User: What surface does this nanobody cover on its target, a MalT-like TPR region domain-containing protein from Eubacteriales?

Reply: It lies across a mostly helical face that mixes aromatic and aliphatic side chains with polar and charged ones. Both the structures and the shifts in binding described here are a computer model's predictions, not measurements.

User: These are the sequences, each numbered sequentially along its chain rather than by an antibody scheme.

Target: MSKIDEFEQKIIKHGMTDEDFLEYGKLLKRVRGNLLKRQHCYTTAIQFSDEYAEQAVKLIQYGLENFEDGWFSTYTSYLYIGHIYEKARNYRKAYESYLLAKDALELNREEYVNELSKDLLWVKLHIDSFCYSAELEDYYSCYLATDEFSRAFVNSEFRLAVANIIISLHHGRTDEAKRSLAIAKEICEPHYRGKLHSILAKHKYYESLNATPESITFVKSIQI

Starting nanobody: DVQLVESGGGLVQPGGSLRLSCAASGRNLRVETFGWFRQAPGKAREFVVAIDPFGRTYDAVSLEGRFTISRDNAKNTVYLQINSLRPEDTAVYYCASGFLEPGFGVANPDKYDYWGQGTLVTVSS

Modelled complex:
Amino acid sequence: MSKIDEFEQKIIKHGMTDEDFLEYGKLLKRVRGNLLKRQHCYTTAIQFSDEYAEQAVKLIQYGLENFEDGWFSTYTSYLYIGHIYEKARNYRKAYESYLLAKDALELNREEYVNELSKDLLWVKLHIDSFCYSAELEDYYSCYLATDEFSRAFVNSEFRLAVANIIISLHHGRTDEAKRSLAIAKEICEPHYRGKLHSILAKHKYYESLNATPESITFVKSIQI
Amino acid sequence: DVQLVESGGGLVQPGGSLRLSCAASGRNLRVETFGWFRQAPGKAREFVVAIDPFGRTYDAVSLEGRFTISRDNAKNTVYLQINSLRPEDTAVYYCASGFLEPGFGVANPDKYDYWGQGTLVTVSS
Repeated sequence: MSKIDEFEQKIIKHGMTDEDFLEYGKLLKRVRGNLLKRQHCYTTAIQFSDEYAEQAVKLIQYGLENFEDGWFSTYTSYLYIGHIYEKARNYRKAYESYLLAKDALELNREEYVNELSKDLLWVKLHIDSFCYSAELEDYYSCYLATDEFSRAFVNSEFRLAVANIIISLHHGRTDEAKRSLAIAKEICEPHYRGKLHSILAKHKYYESLNATPESITFVKSIQI
Repeated sequence: DVQLVESGGGLVQPGGSLRLSCAASGRNLRVETFGWFRQAPGKAREFVVAIDPFGRTYDAVSLEGRFTISRDNAKNTVYLQINSLRPEDTAVYYCASGFLEPGFGVANPDKYDYWGQGTLVTVSS
């Protein structure tokens, strides 16, 4: 086992101090190439991020700041930061990180942009308290543009259904919203079981900006 | 270098339950995405469920939530819990792993670099 591997096993178990960042930086000098240095940072970070989320984010940021590389490791670094914050339920910081990942992709990587819209959509819904935004509708459209391997699973169908409830209500398409609600209830992710009504009902405080009377009546009538 | 060994297959009655195990060995297993696929005789390999390094699960819609993946990082083992078994669930079940690009193609078998040899599940009719 190399010295860097041994050090990584230590920080995976206990997290990182400021002294650990200095020592890790010295060990990374022996790694050939900035891509691999960045990979050491973000692949190690996610192995302790459940208990030490801010330290894990700091490690990925250290790799970004100290080891300049191309678009792929930049995208991956910000995507991992976004996932760490999302799992910690810090949706604002997750969203900011996902937007930075999107910036790294540029327009000529449309497949990756469409895939990333899955994460942007869900985090944006939480930030906006499940209210409509133009960004939500844009992310929804990009998510629908992904191939079958990106949408052929339960949490994809659930999240699309939830987003479509909000979009449909905004456009006064109450029958479509009812169909999407039925889907969302049937395939509800475990964390949201029994909570879907309370999540959607909270939006009556924000609906007056763009909602129709029909959609407001529907939201008030939802029973779970 | 990752090696995967499935176990727990066998003959079960309709409506029953079964838990499959996938023992993994290799370095940096925690950063791998793990998936379960199945292949019935004469059919293509089909996505069942996956779990990524962040603990997100990805369940095939067609399986109606009857399949649950979990991972035990301390034991380097991935599990597949199958409930409400039906005769059409008869297949060889494969464990797979790969360093997939986050959020990309987890249902695509071509994205997985390492595969187990499979374990047979037979649901009597």

Each variant is compared with the template, the best design so far. What does F to Y at position 54, in the binder's CDR2, do?

Reply: Predicted affinity decreases sharply. The binder's F54 rests against the target's I46, Y80 and H83, and its backbone hydrogen-bonds to K87. Tyrosine adds only a hydroxyl, yet the variant cannot be placed reliably. The site may lack room or a partner for that polar group.

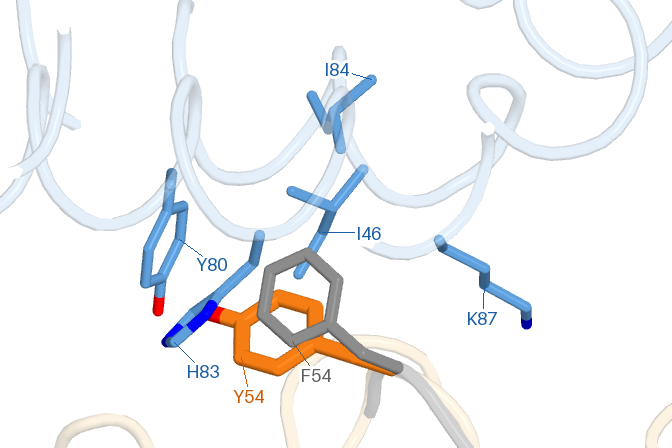
F to Y at position 54, laid onto the template's pose near I46, Y80, H83, I84 and K87, with the old side chain gray, the new one orange and target residues blue. In every panel, a dashed line is a polar contact in that particular model; only those that persist from model to model count as bonds in the text.

User: How about N to S at position 28, in CDR1, with Y to R at position 58, in CDR2?

Reply: This variant ranks far worse. In the template, N28 only grazes the target's Q47, while Y58 lies against the target's F153. The variant's binding mode is uncertain. Trading an aromatic partner for a flexible, charged one could be costly, but the two changes cannot be separated.

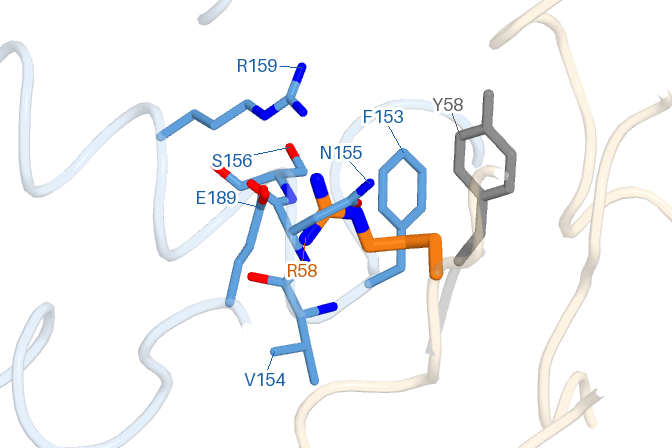
Y to R at position 58, laid onto the template's pose near the target's F153, V154, N155, S156, R159 and E189.

User: And P to M at position 102, in CDR3?

Reply: It is predicted to be very damaging. The binder's P102 nestles against the target's L79 and Y80, and with methionine no dependable pose emerges. Both residues are nonpolar, so proline's compact shape or its restraint on the backbone probably matters.

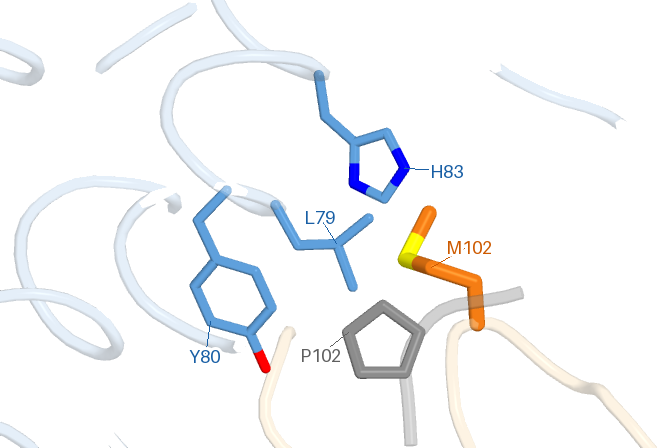
P to M at position 102, with the target's L79, Y80 and H83.

User: What happens with F to W at position 54?

Reply: The result is a much poorer predicted binder. The phenyl ring's contacts with the target's I46, Y80 and H83 give way to an uncertain pose. Tryptophan, like tyrosine, is larger and carries a polar group, which suggests a site closely fitted to phenylalanine.

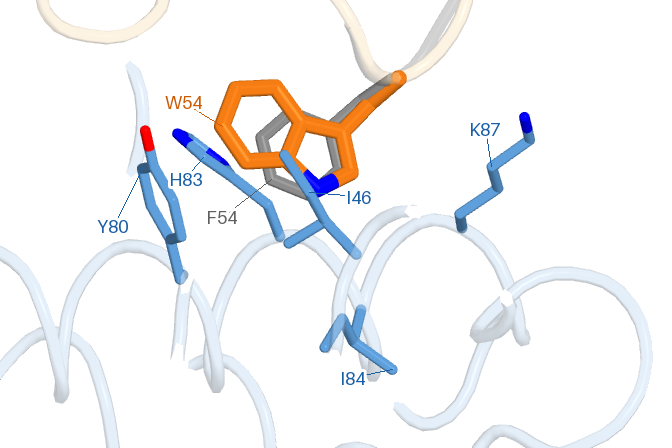
F to W at position 54, laid onto the template's pose near the target's I46, Y80, H83, I84 and K87.

User: What about R to H at position 30, in CDR1, with D to Y at position 59, in CDR2?

Reply: The pair is predicted to be tolerated, ranking about level with the template, which stays. R30 hydrogen-bonds to the backbone of the target's Q47, and H30 also touches and hydrogen-bonds to that residue. Y59 keeps D59's contact with the target's V154, including a bond between backbones that needs no particular side chain. The binder's G105 and A107 gain contacts with the target's S150 and F153 respectively, without a net benefit.

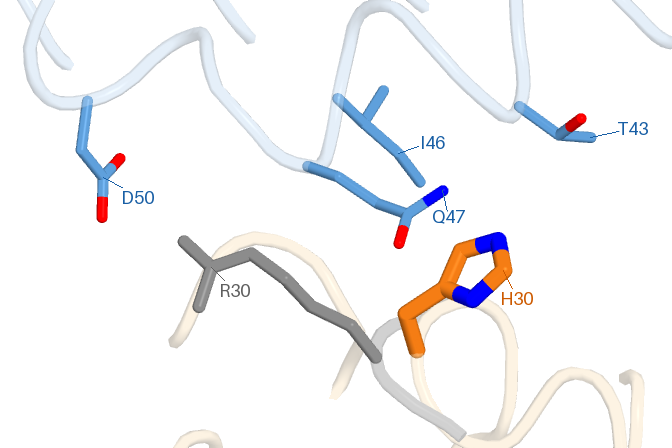
R to H at position 30, with the target's T43, I46, Q47 and D50.

User: How does N to A at position 108 fare alongside P to L at position 109, both in CDR3?

Reply: Predicted affinity decreases. N108 leans on the target's F149 and P109 brushes it, whereas neither replacement holds a lasting contact. Losing that surface or the proline's stiffness may be responsible.

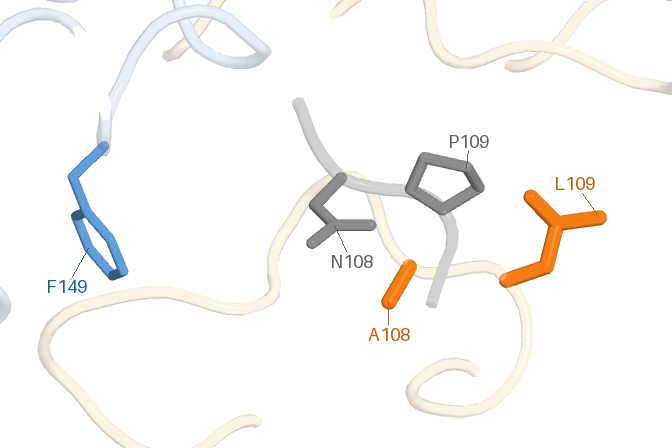
N to A at position 108 and P to L at position 109, with the target's F149.

User: And P to E at position 109 alone?

Reply: It ranks far worse, and its placement is unreliable. The proline's faint contact with the target's F149 hardly explains so large a loss. Since both variants that replace it decline, it may help shape CDR3.

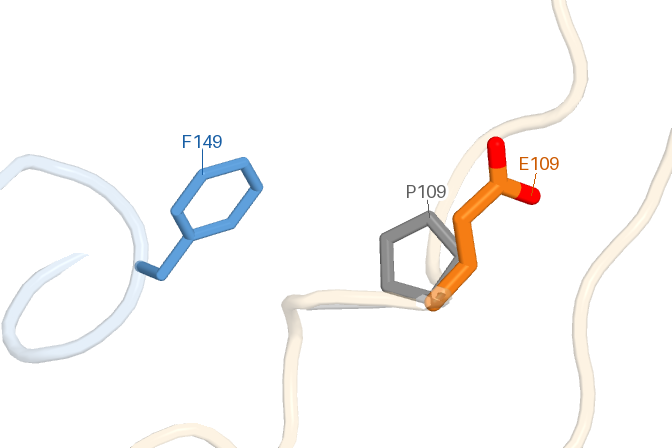
P to E at position 109, laid onto the template's pose near the target's F149.

User: What of R to F at position 30 with G to N at position 105, in CDR3?

Reply: Predicted affinity increases, and this variant becomes the template. F30 stays against the target's Q47, though without arginine's hydrogen bond. G105 only skims the target's E115 and S150, while N105 makes a backbone hydrogen bond to S150. The binder's A107 also gains a backbone bond with the target's F149 and contact with F153. A better seated CDR3 is a plausible cause, but neither change can be credited alone.

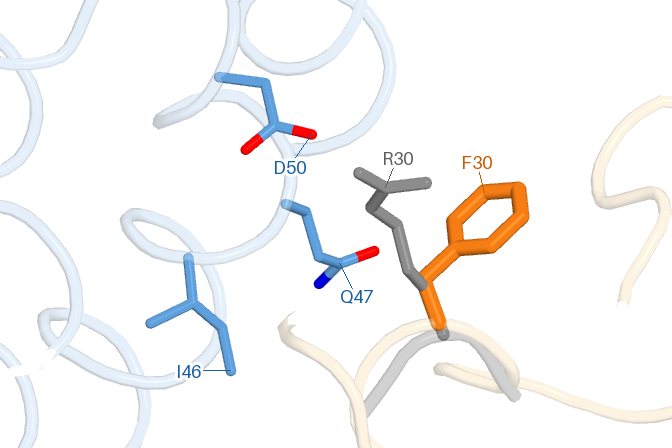
R to F at position 30, with the target's I46, Q47 and D50.

User: What does F to Q at position 30 then do?

Reply: It gives a better predicted binder and is carried forward. Both side chains lie against the target's Q47, so the contacts do not explain the gain. An amide may simply suit this polar spot better than a phenyl ring.

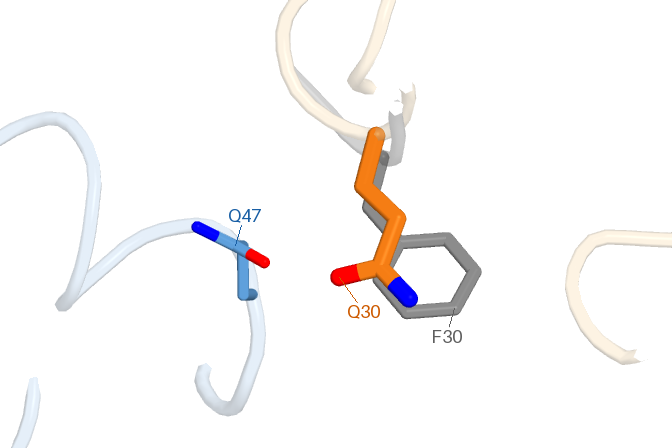
F to Q at position 30, with the target's Q47.

User: And V to R at position 106, in CDR3?

Reply: This is predicted to be advantageous, and the template now includes it. V106 shares a backbone hydrogen bond with the target's F149 and touches F153, whereas R106 has no persistent partner. The pose shifts: the binder's N28 gains hydrogen bonds to Q9 and Q47, and its R27 trades a salt bridge with D5 for contact with M1. The binder's F54 loses its bond to K87, and its P102 leaves H83. The benefit seems indirect, perhaps arising from the new seating of CDR1.

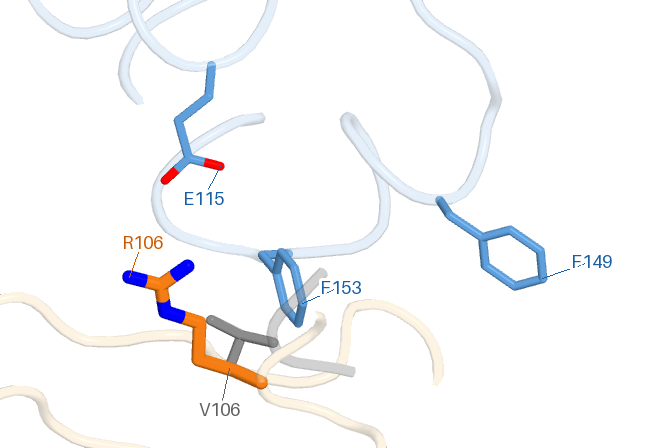
V to R at position 106, with the target's E115, F149 and F153.

User: How about Y to F at position 58?

Reply: Predicted affinity decreases steeply. Y58 sits against the target's F153, and although phenylalanine keeps the ring, no trustworthy pose results. The hydroxyl appears to matter, for reasons the contacts do not reveal.

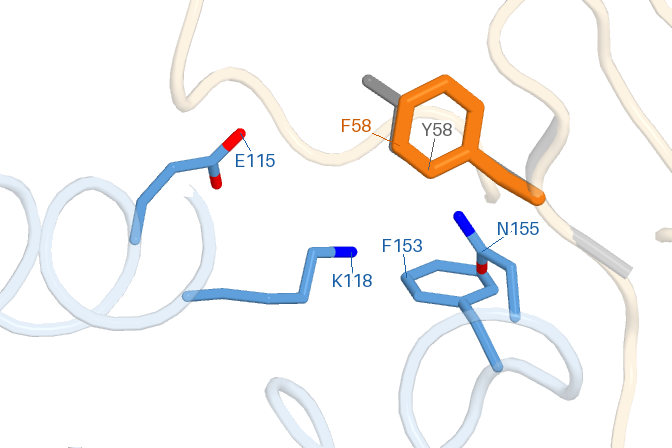
Y to F at position 58, laid onto the template's pose near the target's E115, K118, F153 and N155.

User: What about D to Y at position 59 with P to K at position 102?

Reply: Together they are predicted to be severely damaging. In the template, D59 pairs with the target's V154 and P102 fits against T76, L79 and Y80, but the variant's pose is doubtful. Lysine on that largely nonpolar patch is the likelier cause, since Y59 appears in an earlier tolerated pair, though this variant does not isolate it.

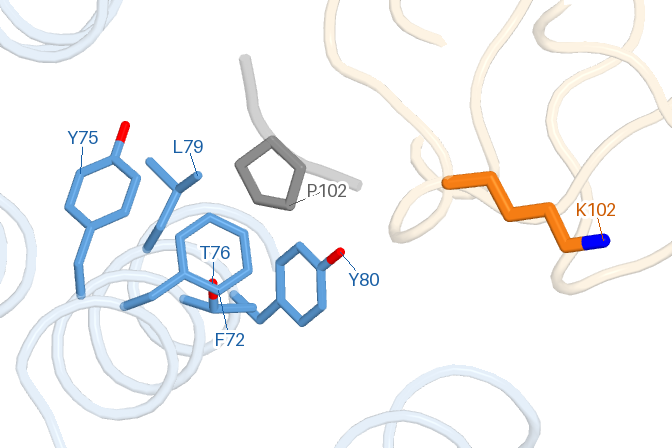
P to K at position 102, laid onto the template's pose near the target's F72, Y75, T76, L79 and Y80.

User: And F to L at position 99, in CDR3?

Reply: That makes a far poorer predicted binder. F99 presses against the target's T43, and the leucine variant cannot be positioned with confidence. Leucine is hydrophobic too, so the ring's broad, flat shape may be what supports the interface or the loop.

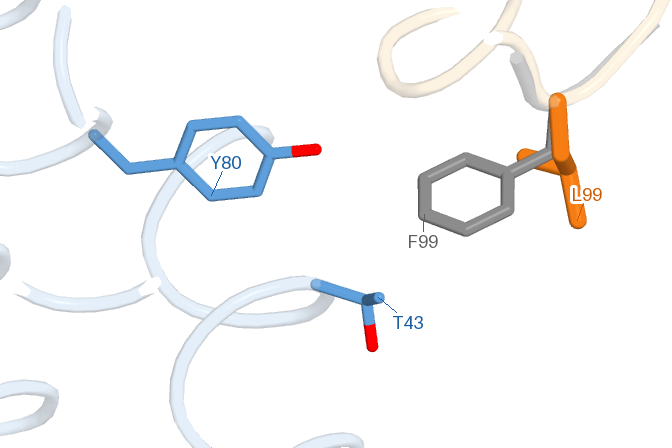
F to L at position 99, laid onto the template's pose near the target's T43 and Y80.

User: What does P to S at position 102 do?

Reply: It ranks much worse. Serine gives up proline's contacts with the target's T76, L79 and Y80, and only grazes Y112. The binder's N28 loses its hydrogen bonds and its R27 leaves M1. The salt bridge to D5 and the bond to K87 return, and the binder's V61 meets E157, but these evidently do not compensate. With small and long replacements both faring badly, proline's rigid ring looks important.

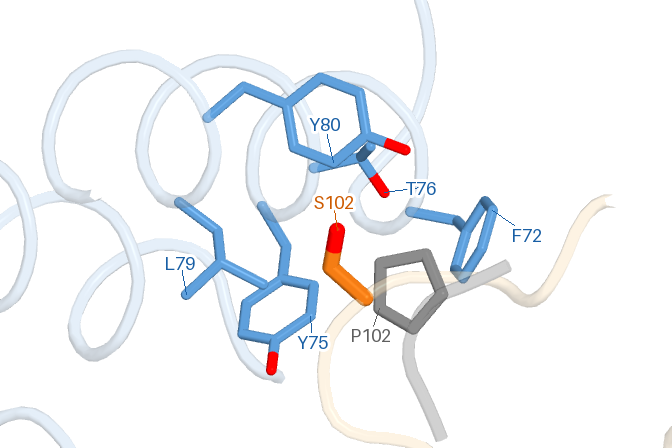
P to S at position 102, with the target's F72, Y75, T76, L79 and Y80.

User: Which design is best overall?

Reply: It is the template carrying R to Q at position 30, G to N at position 105 and V to R at position 106. It is a far better predicted binder than the start, with a confidently modelled interface.

Its sequence is: DVQLVESGGGLVQPGGSLRLSCAASGRNLQVETFGWFRQAPGKAREFVVAIDPFGRTYDAVSLEGRFTISRDNAKNTVYLQINSLRPEDTAVYYCASGFLEPGFNRANPDKYDYWGQGTLVTVSS

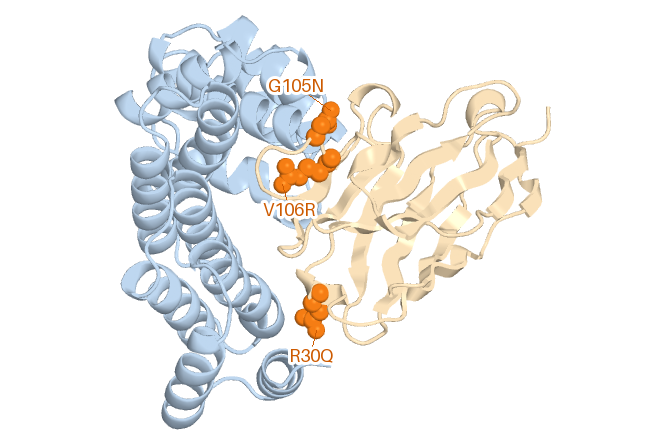
The final complex, with the target pale blue, the binder pale orange and side chains that differ from the start as orange spheres.

User: What does this target want from a binder?

Reply: The predictions favor closely fitted rings: phenylalanine at binder position 54 against the target's I46, Y80 and H83, proline at 102 against T76, L79 and Y80, phenylalanine at 99 against T43, and tyrosine at 58 against F153. Around them, the binder's R56 forms a salt bridge with D119, though no variant tests it, and position 59 bonds to V154 through its backbone.

There is more freedom at binder positions 30, 105 and 106. The predictions favor glutamine over phenylalanine beside the target's Q47, asparagine at 105 as part of a paired change, and arginine at 106, apparently through its effect on the pose. They argue against enlarging F54, replacing the prolines at 102 and 109, or assuming that a similar side chain will serve at 58 or 99.